# Notebook: a minibinder for NADH-quinone oxidoreductase subunit F

Target, NADH-quinone oxidoreductase subunit F (Bacteria): MGTPFKDLREMAGGVSNGRKLKAVIPGGSSVPVLPGDIMMDCTMDYDSIAKAGSMLGSGAVIVMDETTDMVLTLRRIARFYFSESCGQCTPCREGTGWLYRMLNRIIDGQGLPEDITRLEEVSHKIEGRTICALGDAAAMPVWSFIKHYRHEFEYYVEHKRSIIENAA

Starting binder, the first reference: SKDGLFVKFDAYTEDGTRMEMFPYMPRGPGRTVEEMKQELDEQEKEFLPFLSEESQKKVREAFAALKKQVD

In silico complex, binder last:
């Protein structure tokens, strides 16, 4: 049984600015994100993280606090996987590009409510349809960010700005 | 720490999003120094690509220090 996540965060210097925990990616940018309250009940082992809906992956823990814009963060992740697509299979190359461009539309204030659902649907269609693991790595952040933080995407569509006041 | 290697750092993406990052490397049975260094290299690759140049420098320095502790 692995170390409780709350103990790990405390050992890492946990109370670093008094800000509230929002989200955790427990296994690097290629695995699903978890809400902070769910993650606080996890131990750092495969079974606990899998039951919560993510993967332990490499063990590279990324923690986001209440100041994080989840849509901008997802766009940056999507940009990386689009740039890393080798182009050997069409679903991966085309799909990663589409995900990135749609996120740009939403952030730029040109998104529609149905675009959020389409992002989620396309990410599930990319997952498991590529020759290499890159497609899965690109897809899992997209649907997990939408699953847990859909309100932030909806805010962008409705208000054409981040729900986070100081987002870049 | 004696239970594993822990260091936390604040990092920023290229577009200014702030993240807290820390490698998780529990000591497990049968892990060699070489295997631990390889795992640190893999984690570093997961952290770097989205970060600003300034944050990348901090991350690289932190991982270099962690690898020295494994030795």
């Amino acid at each position: 049984m692995g170390t409780p996540f709350k103990d790990l965060r405390e050992m890492a210097g946990g109370v670093s600015n008094g800000r509230k925990l929002k989200a955790v990616i427990p296994g690097g940018s290629s695995v699903p994100v978890l809400p902070g309250d769910i993650m606080m009940d996890c131990t750092m082992d495969y079974d606990s993280i899998a039951k919560a809906g993510s993967m332990l992956g490499s063990g590279a823990v990324i923690v986001m606090d209440e100041t994080t814009d989840m849509v901008l963060t997802l766009r940056r992740i999507a940009r990386f996987y689009f740039s890393e697509s080798c182009g050997q299979c069409t679903p991966c190359r085309e799909g990663t590009g589409w995900l990135y461009r749609m996120l740009n539309r939403i952030i730029d204030g040109q998104g529609l409510p149905e675009d959020i659902t389409r992002l989620e649907e396309v990410s599930h269609k990319i997952e498991g349809r590529t020759i290499c693991a890159l497609g899965d790595a690109a897809a899992m952040p997209v649907w997990s960010f939408i699953k847990h933080y859909r309100h932030e995407f909806e805010y962008y569509v409705e208000h054409k700005r981040s729900i986070i006041e100081n987002a870049a | 720490s004696k239970d594993g290697l822990f260091v936390k750092f604040d990092a920023y993406t290229e577009d200014g999003t702030r993240m807290e990052m820390f490698p998780y490397m529990p000591r497990g049975p049968g892990r060699t120094v070489e295997e631990m260094k390889q795992e640190l290299d893999e984690q570093e690759k997961e952290f770097l690509p989205f970060l600003s140049e300034e944050s990348q420098k901090k991350v690289r320095e932190a991982f270099a220090a962690l690898k020295k502790q494994v030795d």

Every structure and every binding outcome described here is computed; nothing has been measured.

## R18H, M19L, F50H

This variant carries R18H and M19L on a binder strand and F50H on the first helix. It shows no predicted change, so the reference stays as it is. Arg18 forms a salt bridge with target Asp65 but sits near the like charge of target Arg19; His18 keeps a hydrogen bond to Asp65. Leu19 stays against target Ile62 but gives up Met19's contact with Thr73. Phe50 rests on target Ser29, Arg76 and Ile77, while His50 hydrogen-bonds to Ser29 and lies against Ile77 and Phe80. The likeliest reading is that enough contact survives at each position to keep the balance level.

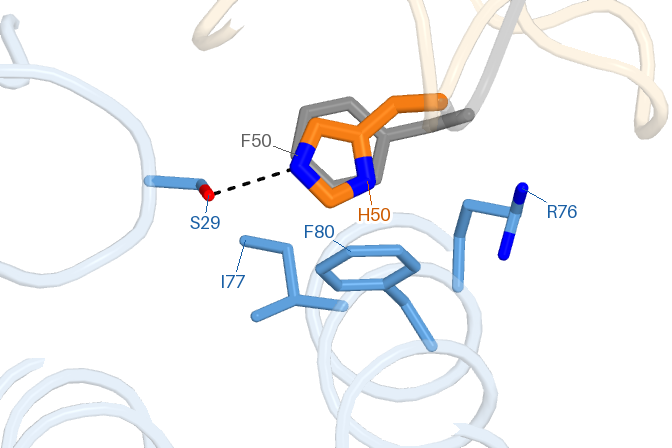
Close-up of F50H, with the old side chain in gray, the new one in orange, and target residues Ser29, Arg76, Ile77 and Phe80 in blue. Only one of the repeated predictions is pictured each time, with dashes for its possible hydrogen bonds; some don't hold up in repeat predictions, and the text doesn't count them.

## D15T, T17V, F47N

The mutations are D15T in a loop, T17V on the strand and F47N on the first helix. Together they bring a predicted loss, and none is kept. In the reference, Asp15 only skims the target, Thr17 rests on target Thr68, and Phe47 covers target Ala60, Val61 and Ile62. With the changes, the model no longer settles on a reliable placement for the binder, so no new contacts can be read. Polar Asn47 is probably a poor match for that greasy patch, though the variant does not isolate it.

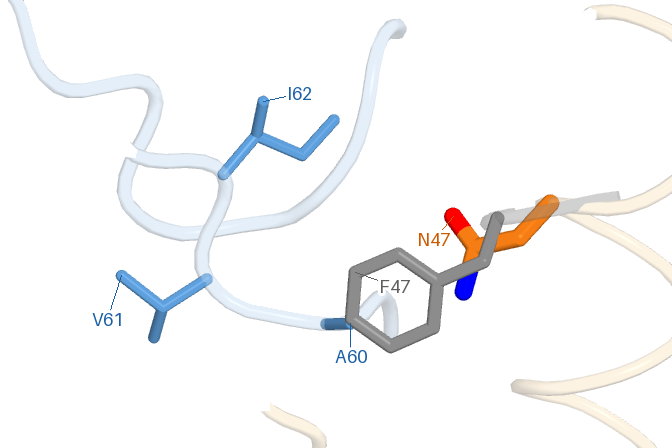
Close-up of F47N with target residues Ala60, Val61 and Ile62.

## G4L, R18H, A62G

Here G4L sits in the binder's opening loop, R18H on the strand and A62G on the second helix. The variant earns a predicted gain, and all three mutations pass into the new reference. Gly4 makes no lasting contact, whereas Leu4 lies against target Met11. His18 gives up Arg18's salt bridge and only grazes target Arg19, Asp65 and Thr68. Position 62 is clear of the target before and after. Elsewhere, binder Glu20 loses a salt bridge with target Arg9. The new greasy contact at Leu4 may help, but the three changes are not separated.

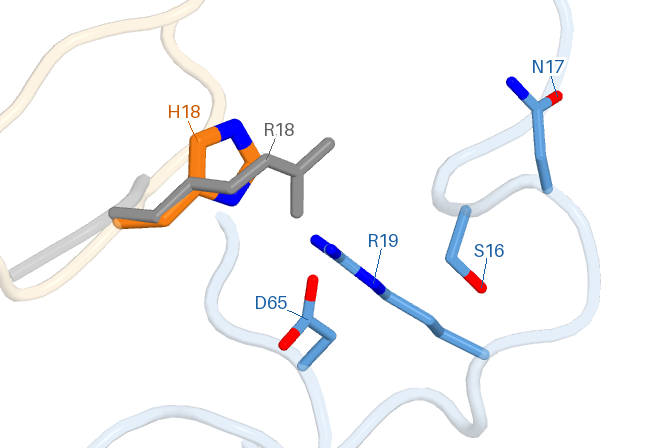
Close-up of R18H with target residues Ser16, Asn17, Arg19 and Asp65.

## F6W, M19V

F6W changes a loop residue and M19V a strand residue. The result is a predicted loss, and the reference stands. Trp6 covers the same target residues as Phe6, Met11 and Ala12. Val19 still meets target Ile62 but no longer reaches Met64. Binder Glu20 regains its salt bridge with target Arg9 and rests on Val63, while binder Gln43 loses contact with Gly59. Valine is smaller than methionine and may fill its spot less well.

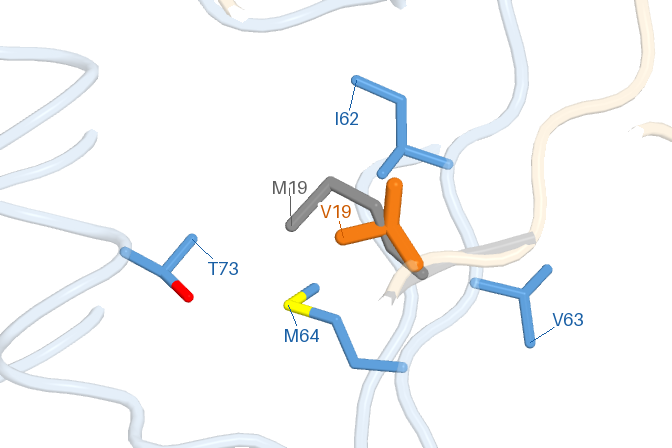
Close-up of M19V with target residues Ile62, Val63, Met64 and Thr73.

## E14D, M19L

E14D falls in a loop and M19L on the strand. The pair gives a predicted gain, and both mutations join the reference. Glu14 forms a salt bridge with target Arg79 alone; Asp14 bridges both Arg76 and Arg79 and also rests on Arg76. Leu19 keeps target Ile62 and gives up Met64. Around them, binder Glu20 gains contact with Val63, while Thr17, Phe22 and Gln43 each lose one. A negative charge held between two arginines plausibly helps, although M19L may contribute as well.

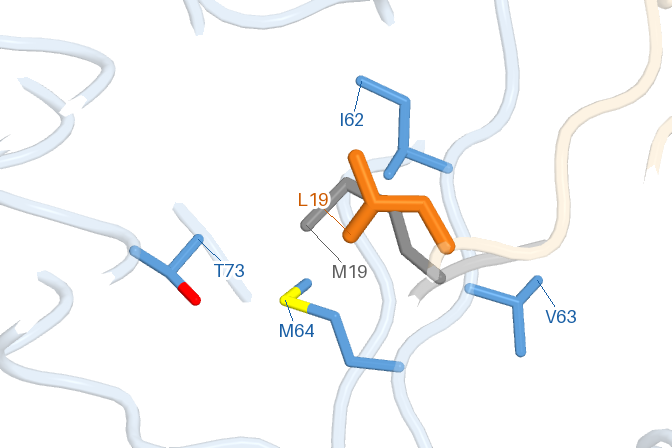
Close-up of M19L with target residues Ile62, Val63, Met64 and Thr73.

## D14F, F22E, F47M

This variant combines D14F in the loop, F22E on the strand and F47M on the first helix. It suffers a large predicted loss and is set aside. The reference has Asp14 bridging target Arg76 and Arg79, Phe22 covering target Leu8 and Val61, and Phe47 resting on target Ala60 and Ile62. The model finds no dependable placement for the variant, so its contacts cannot be compared. Placing a charged glutamate among greasy residues at position 22 is one likely cause among three changes.

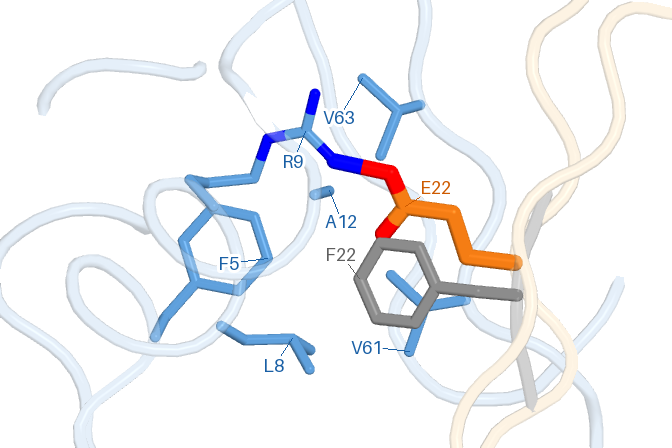
Close-up of F22E with target residues Phe5, Leu8, Arg9, Ala12, Val61 and Val63.

## S52N, V70L

S52N lies in a loop and V70L on the second helix. The variant shows a predicted gain, and both mutations enter the reference. Neither position touches the target, before or after. Binder Gln43 picks up a side-chain hydrogen bond to the backbone of target Gly59, while Asp14 no longer rests on Arg76 but keeps its salt bridges. These contacts do not really explain the gain.

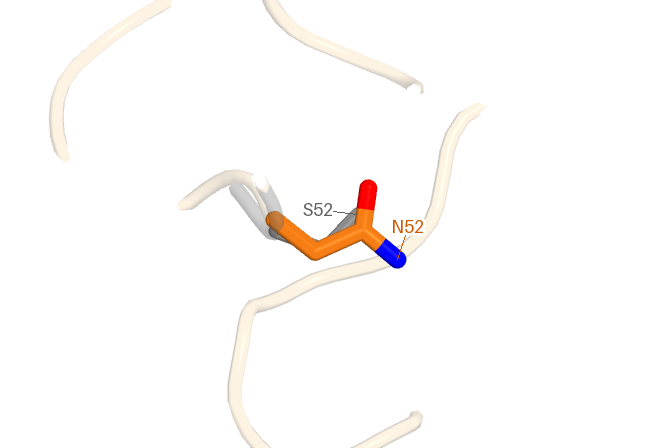
Close-up of S52N, with no target residue close enough to be drawn.

## H18A, Y24H, F47A

H18A is on the strand, Y24H in the loop after it, and F47A on the first helix. The outcome is a large predicted loss, and the reference is unchanged. Tyr24 hydrogen-bonds to target Thr3 and covers Thr3, Leu8, Met44 and Gly59; His24 instead rests on Leu56 and Val61 and hydrogen-bonds to the backbone of Gly57 and Gly59. Ala47 loses Phe47's hold on target Ala60 and Ile62, and Ala18 merely skims Thr68. Alanine is probably too small to replace phenylalanine at 47, but the variant leaves the blame shared.

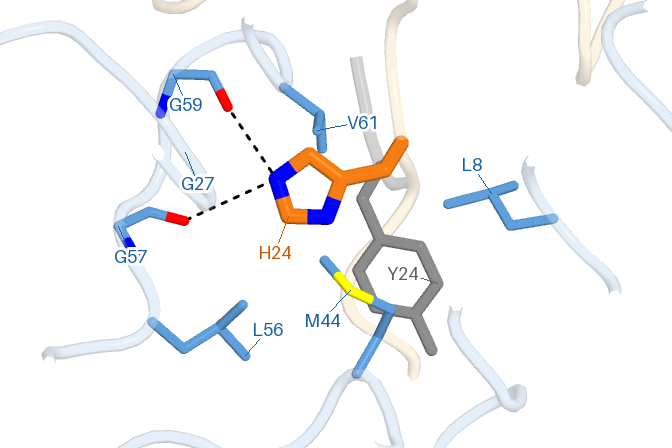
Close-up of Y24H with target residues Leu8, Gly27, Met44, Leu56, Gly57, Gly59 and Val61.

## T17N, E20A, E46Y

T17N and E20A are strand mutations; E46Y is on the first helix. Together they produce a large predicted loss, and none is adopted. Asn17 gains hydrogen bonds to target Thr73 and the backbone of Asp69. Ala20 keeps the backbone pairing with target Val63 but not Glu20's side-chain contact there. Glu46 hydrogen-bonds to target Ser58 and rests on Ala60, whereas Tyr46 makes no lasting contact. The bulkier tyrosine may simply not fit where glutamate did.

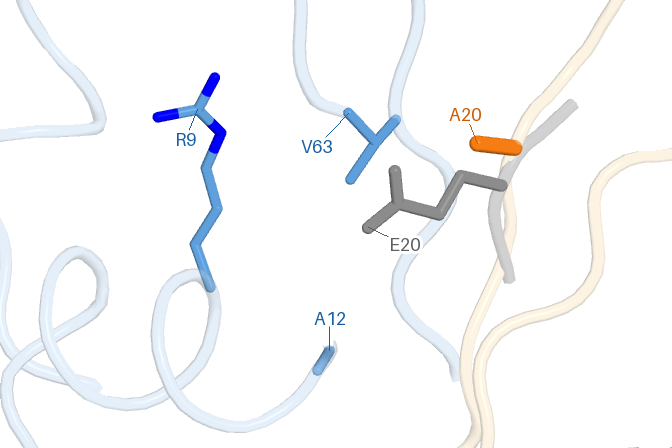
Close-up of E20A with target residues Arg9, Ala12 and Val63.

## F22I, L48V

F22I is on the strand and L48V on the first helix. The pair takes a large predicted loss, so the reference holds. Ile22 keeps the backbone pairing with target Val61 and still meets Leu8, but it trades side-chain contact with Val61 for Ala12. Position 48 does not touch the target in either version. Isoleucine lacks phenylalanine's aromatic ring, which may matter here, though a hidden effect of L48V cannot be excluded.

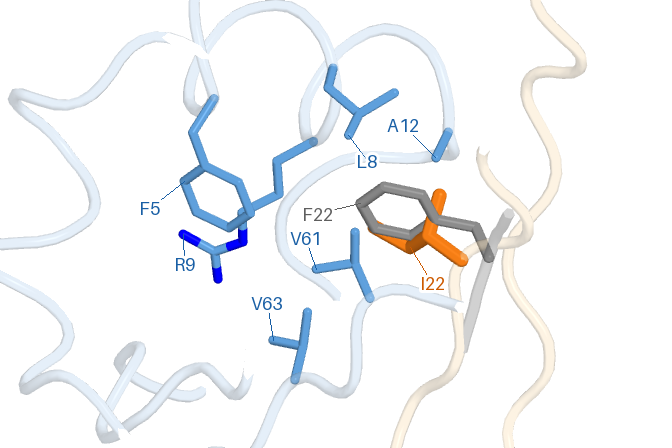
Close-up of F22I with target residues Phe5, Leu8, Arg9, Ala12, Val61 and Val63.

## E20I, M21I

Two neighbors on the strand change, E20I and M21I. This brings a predicted loss, and the reference remains. Ile20 keeps both its backbone pairing and its contact with target Val63, and adds Val15. Ile21 only brushes target Ala60 and Val61, where Met21 rests firmly on Ile62. In the binder's opening loop, Leu4 loses target Met11 and Phe6 loses Ala12. The weaker hold at position 21 is a plausible contributor, not a proven one.

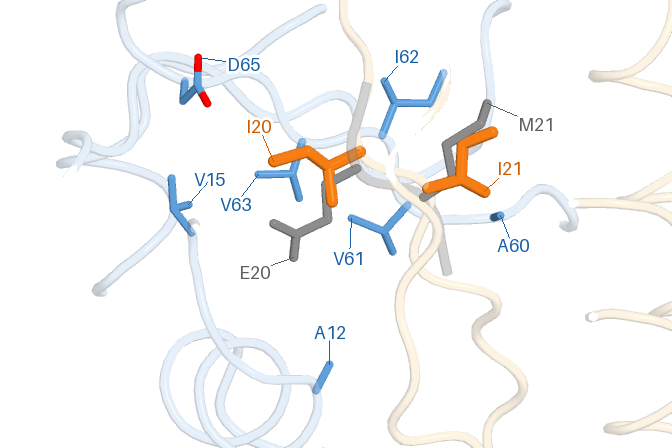
Close-up of E20I and M21I with target residues Ala12, Val15, Ala60, Val61, Ile62, Val63 and Asp65.

## F6Y, F22V, E46N

The mutations are F6Y in the loop, F22V on the strand and E46N on the first helix. They lead to a large predicted loss and are not kept. Tyr6 holds target Met11 but exchanges Ala12 for Leu8. Val22 keeps Leu8 and the backbone pairing with Val61, yet loses side-chain contact with Val61. Asn46 retains the hydrogen bond to target Ser58 without touching Ala60. Valine is much smaller than phenylalanine and probably leaves part of the greasy surface uncovered.

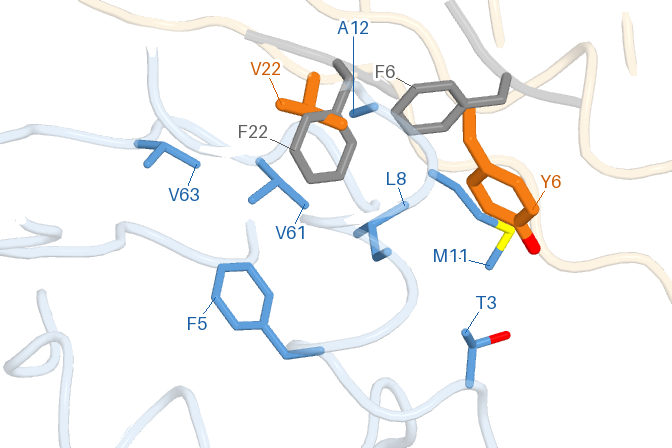
Close-up of F22V and F6Y with target residues Thr3, Phe5, Leu8, Met11, Ala12, Val61 and Val63.

## F6W, L19M, Y24W

F6W and Y24W alter loop residues, and L19M alters the strand. The variant has a large predicted loss, leaving the reference in place. Trp6 leaves target Met11 and Ala12 for Leu8. Met19 keeps Ile62 but not Met64. Trp24 covers target Leu8, Met44, Leu56 and Val61, but the hydrogen bonds to Thr3 and the backbone pairing with Gly59 are gone. Tryptophan lacks tyrosine's hydroxyl group, which may cost the polar link to Thr3.

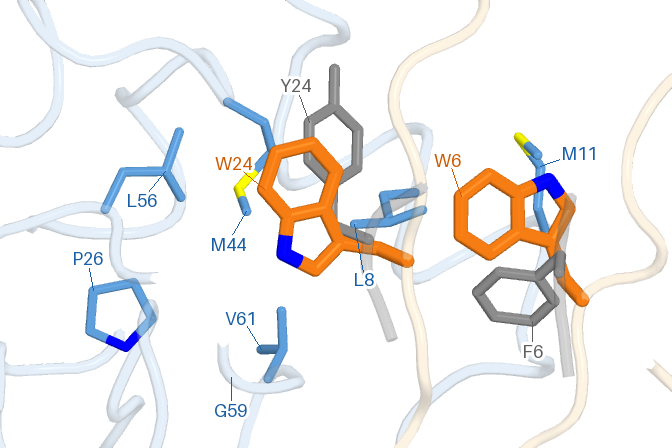
Close-up of Y24W and F6W with target residues Leu8, Met11, Pro26, Met44, Leu56, Gly59 and Val61.

## Q43N, E46M, F47L

All three mutations, Q43N, E46M and F47L, lie on the first helix. The result is a large predicted loss, and none is carried forward. Asn43 hydrogen-bonds to target Ser58 but loses Gln43's bond to the backbone of Gly59 and its contact with Ala60. Met46 leaves Ser58 and Ala60 for Phe80. Leu47 just grazes Ala60 and Ile62, perhaps because it is smaller than phenylalanine.

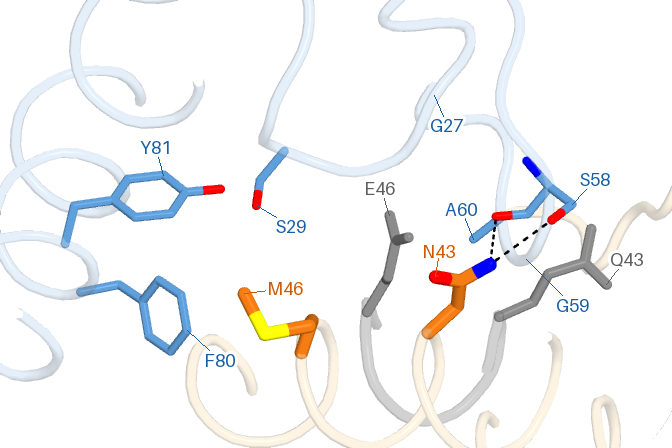
Close-up of Q43N and E46M with target residues Gly27, Ser29, Ser58, Gly59, Ala60, Phe80 and Tyr81.

## D14E, E20D

D14E is in the loop and E20D on the strand; both swap one acid for the other. The variant shows a predicted loss, and the reference stays. Glu14 keeps the salt bridges with target Arg76 and Arg79. Asp20 keeps the backbone pairing with Val63 and hydrogen-bonds to Ser16, but its side chain no longer rests on Val63. Aspartate's shorter side chain may be the weak point, though D14E is not cleared.

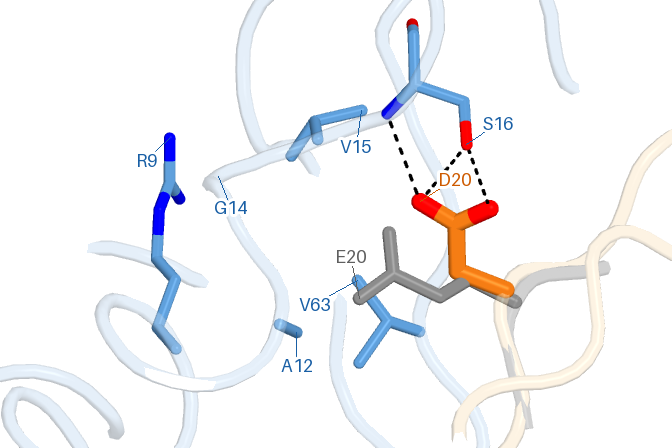
Close-up of E20D with target residues Arg9, Ala12, Gly14, Val15, Ser16 and Val63.

## F6L, L19H

F6L is in the loop and L19H on the strand. Together they give a large predicted loss, and neither is kept. Leu6 holds target Met11 but loses Ala12. His19 still touches Ile62 and Met64, as Leu19 does. Binder Tyr24, itself unchanged, loses its hold on part of target Thr3. Histidine is more polar than leucine and may suit those two greasy neighbors less well.

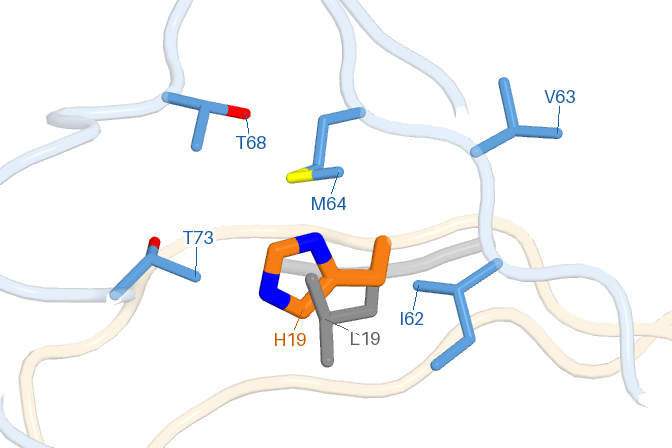
Close-up of L19H with target residues Ile62, Val63, Met64, Thr68 and Thr73.

## The final design

The best design is the last reference, carrying G4L, E14D, R18H, M19L, S52N, A62G and V70L. It has a large predicted gain over the starting binder.

Final binder: SKDLLFVKFDAYTDDGTHLEMFPYMPRGPGRTVEEMKQELDEQEKEFLPFLNEESQKKVREGFAALKKQLD

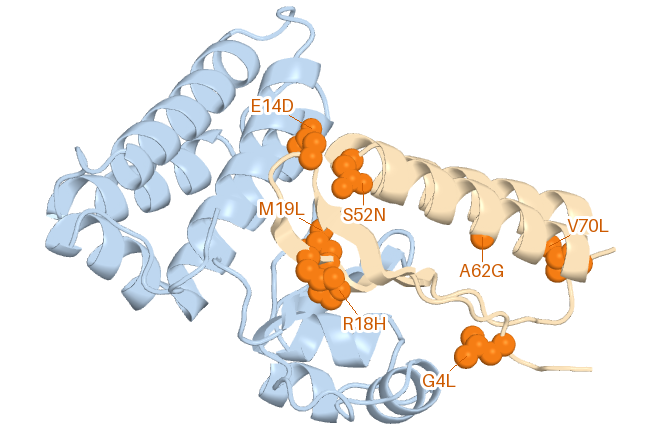
The whole final complex, with the target in pale blue, the binder in pale orange, and side chains that differ from the start as orange spheres.

## What this target wants from a binder

The predictions favor a greasy, largely aromatic core. Phe22 faces target Leu8 and Val61, and Phe47 faces Ala60 and Ile62; every replacement tried at either position accompanies a predicted loss. The same holds for Phe6, beside Met11 and Ala12, and for Tyr24, which combines broad contact with hydrogen bonds to Thr3. Most of these changes arrive in company, so their separate costs remain uncertain.

Position 19 favors leucine against Ile62 and Met64: valine, methionine and histidine all appear in losing variants once a better reference is set. Leu4 adds contact with Met11, but its own share of the gain is unknown.

Polar side chains matter at the edges. An acid at position 14 suits target Arg76 and Arg79, with aspartate present in the best design. Glu20, Gln43 and Glu46 are best left alone on present evidence, since their replacements all occur in losing variants.

What to avoid, then, is charge or lost bulk in the greasy core, and the assumption that a larger aromatic ring or a new hydrogen bond will pay for contacts given up. Positions 52 and 70 add a caution: changes away from the target can accompany a predicted gain that the contacts do not explain.